Target, the Planctomycetota UPF0235 protein GX298_08445 (possibly one domain of it): MSKRADKTADTSEVSPVPFARFTVKVVPGSSRTQCCGVHDGMMRIRLAAPPEKGKANKALIAYLAGLLSVKKNAVRILSGQAAPIKQIVVEGLDDATVTACLDRATS

Starting binder, a 120-residue nanobody: QVQLQESGGGLVQAGGSLRLSCAASGSILSTDIMGWYRQAPGKQRELVAAISSDGNALYANSVKGRFTISRDNAANTVYLQMNSLKPEDTAVYYCNVDRFLDYAINEDYWGQGTQVTVSS

In silico complex, binder last:
């Protein structure tokens, strides 16, 4: 039986990782980029960007970096470069800090 | 669910190299992050390297430039090439699968560990 890992409850035996990791679902937006709340266990981000994937990913990184007050190179798309569901890494922050910032930014 | 088996550990002189392998049995999801952690006596287990199915890798600062993580998705196997080994790299190395479940919630699977000992 595998132990369900809760990062907030089970970090005493493992050094904190040097980054936050979280999942977003990118949805089309027309006027502005915004956090739209958690649905199906993912933060939905409405992304106002050209449809070309390189431009959309760049816009997402810039949005998250500004929201979290980190440099753009601290934000990386770890998985899902070509998909709407993306795993994001933010260096220099912990999961709780990122979660709080994203939840506060939700309209 | 997921079982992990490490191999490739051992005793090596400083400046030497080792290659660790970890084979996963069971279902590995395309969103799973595979990686390596290590634990020296009296210390907490710490991240060494992690890699996504897309091939994007993360490294601890202490190993950048010396260690390389790679992944064979068809074989559900992750590798750690460790070069320019130092006595400070002495630890038990654990294979890890980090499964994203929900927003900011993950589930970890761990191997049994393989000992790496670097002598001066």
């Amino acid at each position: 039986m595998s132990k369900r890992a809760d990062k907030t409850a089970d970090t005493s035996e493992v050094s904190p990782v040097p980054f936050a990791r979280f999942t977003v679902k990118v949805v089309p937006g027309s006027s502005r980029t915004q956090c739209c709340g958690v649905h199906d266990g993912m933060m939905r981000i409405r992304l106002a960007a050209p449809p070309e994937k390189g431009k959309a990913n760049k816009a997402l990184i810039a949005y998250l970096a500004g929201l979290l007050s980190v440099k753009k190179n601290a934000v990386r798309i770890l998985s899902g470069q070509a998909a709407p569901i993306k795993q994001i890494v933010v260096e220099g922050l912990d999961d709780a800090t990122v979660t709080a910032c994203l939840d506060r930014a939700t309209s | 669910q997921v079982q992990l088996q490490e191999s490739g550990g051992g005793l090596v002189q400083a400046g030497g190299s080792l290659r660790l392998s970890c084979a996963a049995s069971g279902s590995i999801l395309s969103t799973d992050i595979m990686g390596w952690y290590r634990q020296a006596p009296g210390k907490q287990r710490e991240l060494v390297a992690a890699i996504s199915s897309d091939g994007n890798a993360l490294y601890a600062n202490s190993v950048k430039g010396r260690f390389t993580i790679s992944r064979d998705n068809a074989a559900n196997t992750v590798y750690l090439q460790m070069n320019s080994l130092k006595p400070e790299d002495t630890a038990v190395y654990y294979c890890n699968v980090d499964r994203f479940l929900d927003y900011a919630i993950n589930e970890d699977y761990w191997g049994q560990g393989t000992q790496v000992t670097v002598s001066s």

The site spanned the target's strands around F19, R21 and L78, the loop around V14 and the helix bearing T99. The nanobody met it with all three CDR loops and part of its framework. Residues are numbered sequentially along each chain, not by an antibody scheme. All structures and effects on binding came from computational prediction, not from laboratory measurement.

The first candidate changed Y to R at position 103 in CDR3. The tyrosine had packed against target F22, V38, M43, T99 and L102, with a backbone hydrogen bond to G41. Compared with the starting design, the change was predicted to reduce affinity greatly. No reliable binding pose emerged, probably because this largely nonpolar patch suited an aromatic ring better than a charged group.

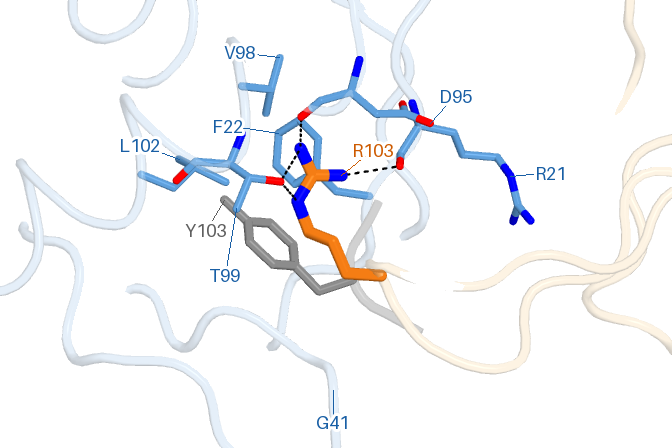
Y to R at position 103 near target F22, G41, T99 and L102, with the old side chain gray, the new one orange and target residues blue. Each close-up shows one of several predicted models, with close polar atoms joined by dashes; a bond that most other predictions lack is treated as absent in the text.

D to T at position 98 in CDR3 replaced an aspartate that formed a salt bridge with target R21. The variant was predicted to bind about as well and was not kept. Threonine hydrogen-bonded to R21 in a shifted pose that gained some contacts and lost others, suggesting that a neutral polar partner could stand in for the acid.

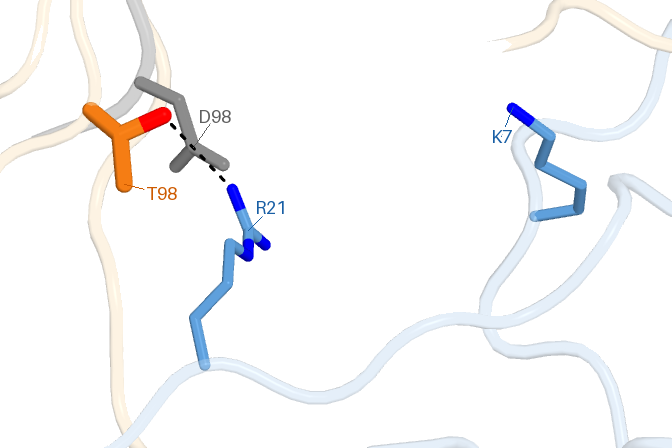
D to T at position 98, with target K7 and R21.

D to P at position 108 in CDR3 altered a residue that only grazed target K3 and A5. If tested, it was expected to come out level with the working design, which was retained. Proline made no lasting contact and the pose moved, so the aspartate had apparently contributed little.

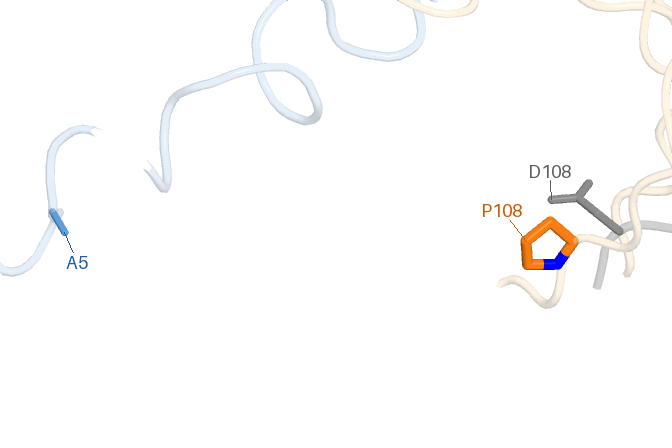
D to P at position 108, with target A5.

N to I at position 106 in CDR3 replaced an asparagine in marginal contact with target R21. Relative to the working design, this binder showed a loss of predicted affinity. Its placement was uncertain, but a branched hydrocarbon may have been a poor neighbor for the charged target residues nearby.

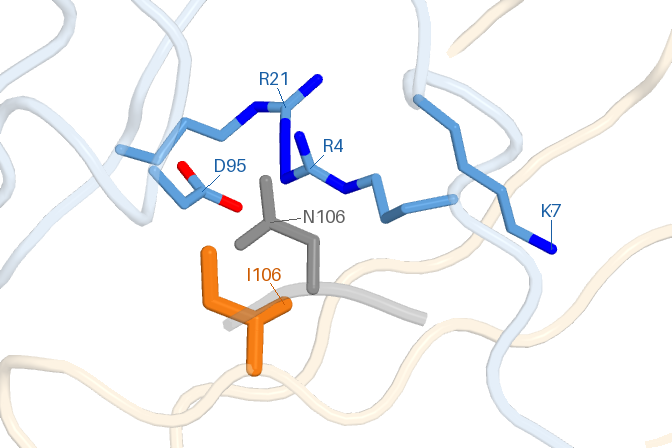
N to I at position 106, with target K7, R21 and D95.

S to R at position 53 in CDR2 enlarged a residue with no persistent target contact. The change was predicted to weaken binding. The model settled on no dependable pose, and the serine's contacts offered no explanation.

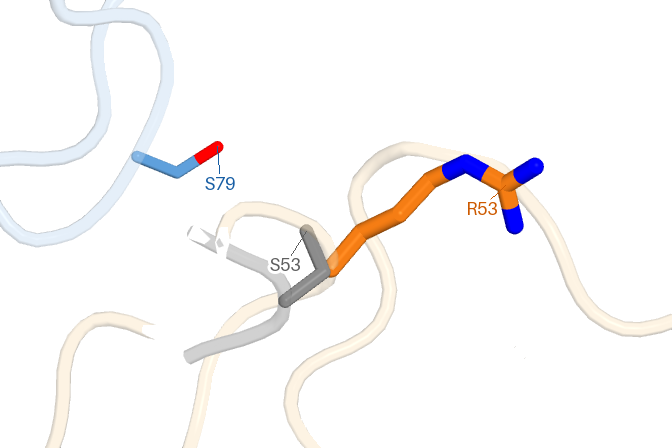
S to R at position 53, with target S79.

A to L at position 57 in CDR2 altered a residue whose backbone hydrogen-bonded to target R76. This variant was computed to bind worse, and it could not be placed with confidence. Leucine could in principle make the same backbone bond, so the cause remained unclear.

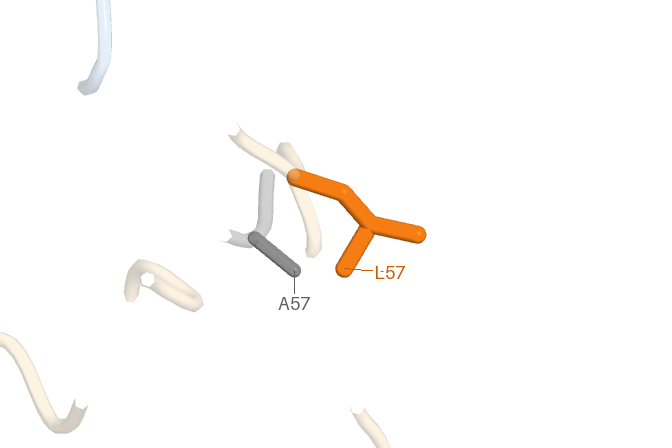
A to L at position 57, with no target residue close enough to be drawn.

D to F at position 108 again replaced the aspartate lying loosely against target K3 and A5. The candidate was expected to finish ahead of the working design, and it took over that role. Phenylalanine only brushed target T8, while binder F100 gained packing against target M42. These small differences did not clearly account for the gain.

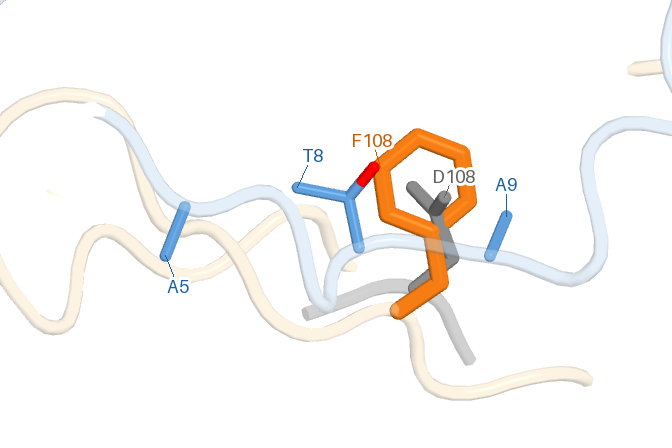
D to F at position 108, with target A5, T8 and A9.

F to E at position 100 in CDR3 removed a ring that now rested on target T23, G41 and M42. The resulting binder showed a large loss of predicted affinity. No convincing pose was found, plausibly because a carboxylate could not replace nonpolar packing and was costly to shield from water.

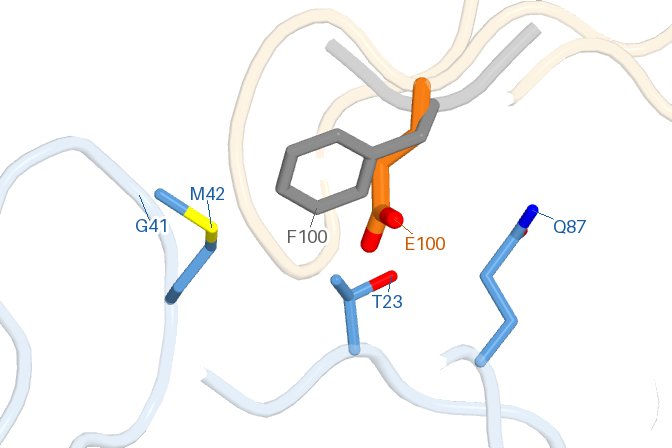
F to E at position 100, overlaid on the earlier design's pose, with target T23, G41, M42 and Q87.

N to R at position 106 replaced the asparagine, then lightly touching target K7 and R21. The change was predicted to enhance affinity and joined F108 in the working design. Arginine formed a salt bridge with target D95, hydrogen-bonded to the backbone of F19 and packed against R21. The pose shifted, and the backbone hydrogen bond of binder T31 moved from target Q87 to R21. Arginine's reach and positive charge probably supplied a link to D95 that neither asparagine nor isoleucine could offer.

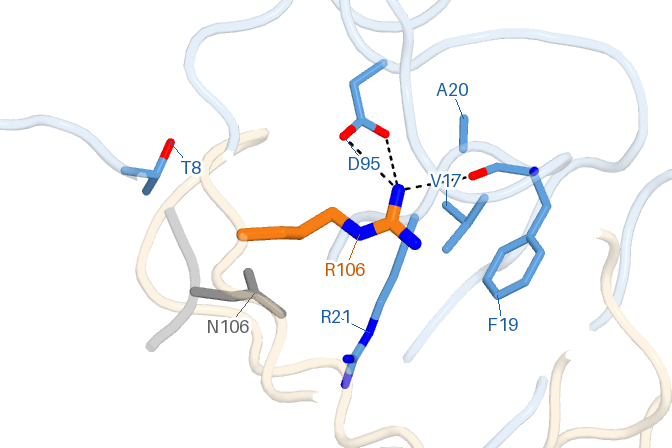
N to R at position 106, with target F19, R21 and D95.

F to Q at position 108 removed a ring that, in this new pose, lay against target V17. The variant was predicted to bind far worse. Glutamine found no stable contact, and as the binder moved, its L47 lost contact with target P18. This suggested that the ring had come to provide useful hydrophobic packing against the target loop.

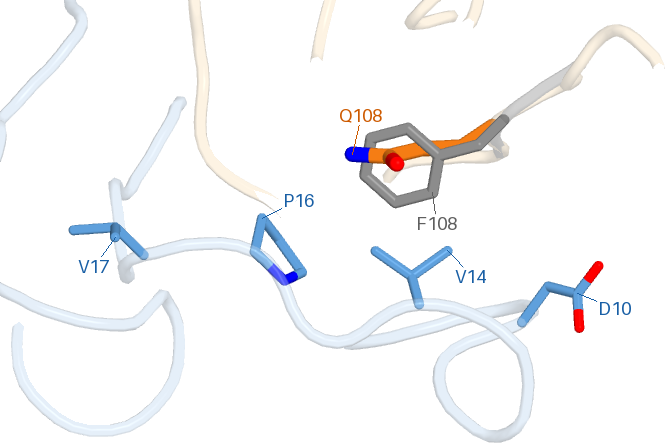
F to Q at position 108, with target V14, P16 and V17.

Y to K at position 103 replaced the tyrosine, which now packed against target V38, G41, M43 and T99 and hydrogen-bonded to the target's D103. If tested, this candidate was expected to fall behind the working design. Lysine retained only the G41 contact, and in the altered pose binder L58, F100 and A104 also lost packing. As with arginine, a flexible cation seemed unable to fill the ring's place.

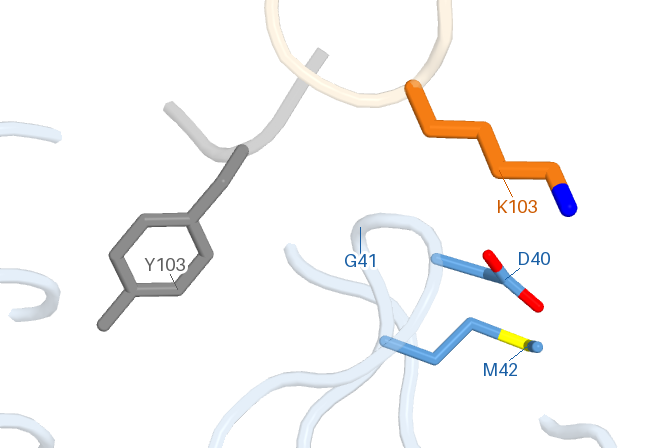
Y to K at position 103, with the old binder overlaid on the new pose, near target D40, G41 and M42.

L to S at position 58 in CDR2 shortened a side chain nestled among target F19, R76, L78 and V89. This binder showed a steep drop in computed affinity and had no trustworthy pose. A small polar serine would probably have left this hydrophobic patch on the strands uncovered.

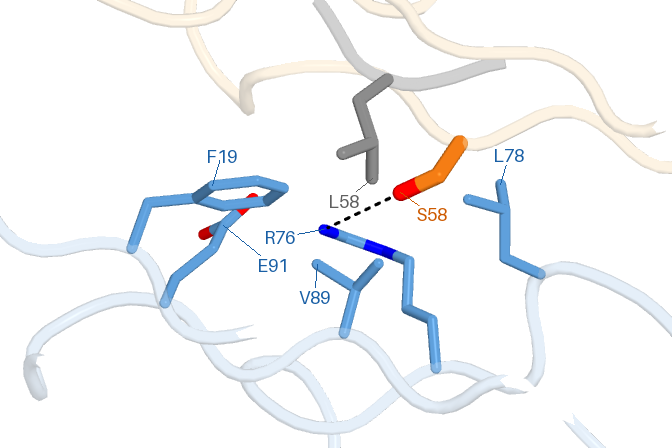
L to S at position 58, with target F19, R76, L78 and V89.

R to E at position 106 reversed the charge of the residue that engaged target D95, R21 and the F19 backbone. The change was predicted to reduce affinity sharply. The pose was unresolved, but glutamate would have forfeited the salt bridge and likely repelled D95, consistent with the advantage of arginine here.

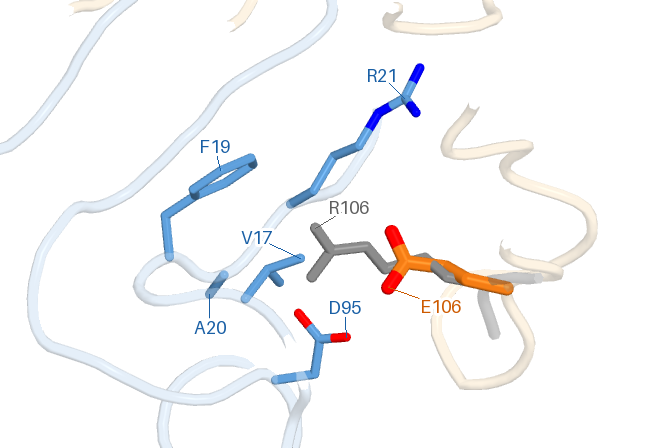
R to E at position 106, with target F19, R21 and D95.

F to W at position 108 enlarged the ring lying against target V17. The variant was modelled to bind about as well, and phenylalanine was retained. Tryptophan kept V17, added packing against target D10 and P16, and made a backbone hydrogen bond with D10, while binder A104 lost contact with target T99. Either aromatic apparently sufficed, and the additional contacts brought no net predicted benefit.

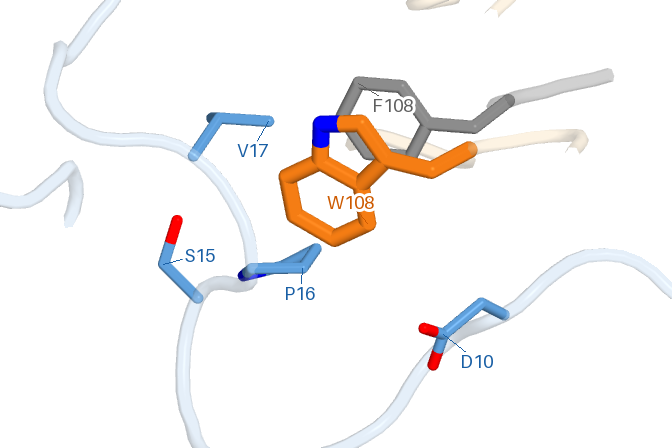
F to W at position 108, with target D10, P16 and V17.

D to K at position 98 replaced the aspartate that held target R21 through a salt bridge and a backbone hydrogen bond. This candidate was expected to trail the working design by a wide margin. It yielded no credible pose. Since neutral threonine had been tolerated earlier, placing a positive charge beside R21 was a likelier cause than losing the salt bridge alone.

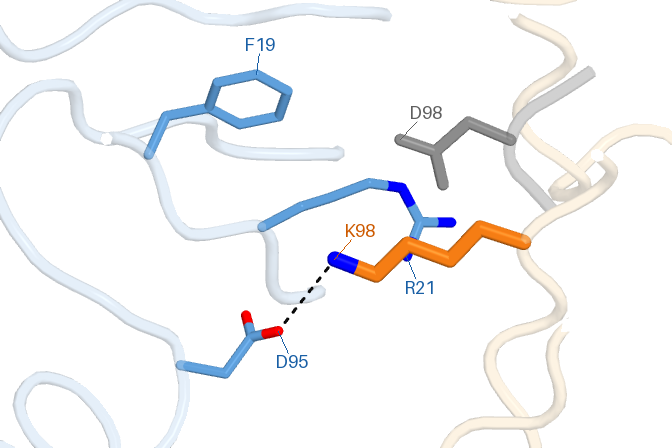
D to K at position 98, with target F19, R21 and D95.

F to L at position 100 replaced the ring, by then packed against target F22 and T23. The binder showed a gain in predicted affinity and became the working design. Leucine packed against target R21 and F22, although binder Y103 lost its hydrogen bond to the target's D103. Taken with the glutamate result, this suggested that the position needed nonpolar character but not a ring, and that leucine may have fitted more easily along R21.

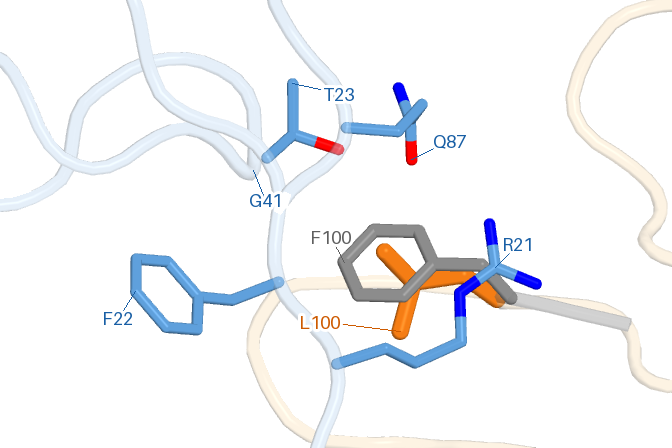
F to L at position 100, with target R21, F22 and T23.

The best design overall combined D to F at position 108, N to R at position 106 and F to L at position 100. Its interface was modelled with confidence, and it was predicted to bind far better than the starting nanobody.

Its sequence was: QVQLQESGGGLVQAGGSLRLSCAASGSILSTDIMGWYRQAPGKQRELVAAISSDGNALYANSVKGRFTISRDNAANTVYLQMNSLKPEDTAVYYCNVDRLLDYAIREFYWGQGTQVTVSS

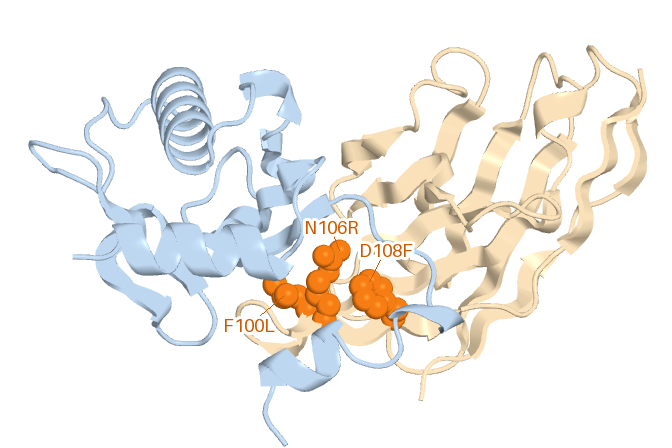
The final complex, with the target pale blue, the binder pale orange and the side chains that differ from the start shown as orange spheres.

For this target, the predictions favored hydrophobic packing around a well-matched set of charges. On the binder, they favored leucine at 58 against target F19, L78 and V89, leucine at 100 against R21 and F22, tyrosine at 103 against F22, V38 and M43, and phenylalanine or tryptophan at 108 against V17. They also favored arginine at 106 to reach target D95, and aspartate at 98 facing R21, where threonine did about as well in an earlier design. Binder S52, D54 and N56 hydrogen-bonded to the target backbone at L78 and G80, but were never varied.

The predictions argued against a positive charge at binder positions 98 or 103, a negative charge at 100 or 106, isoleucine at 106, and trading the hydrophobic side chains at 58 and 108 for serine and glutamine, respectively. Arginine at 53 and leucine at 57 were also disfavored, for reasons the contacts did not reveal.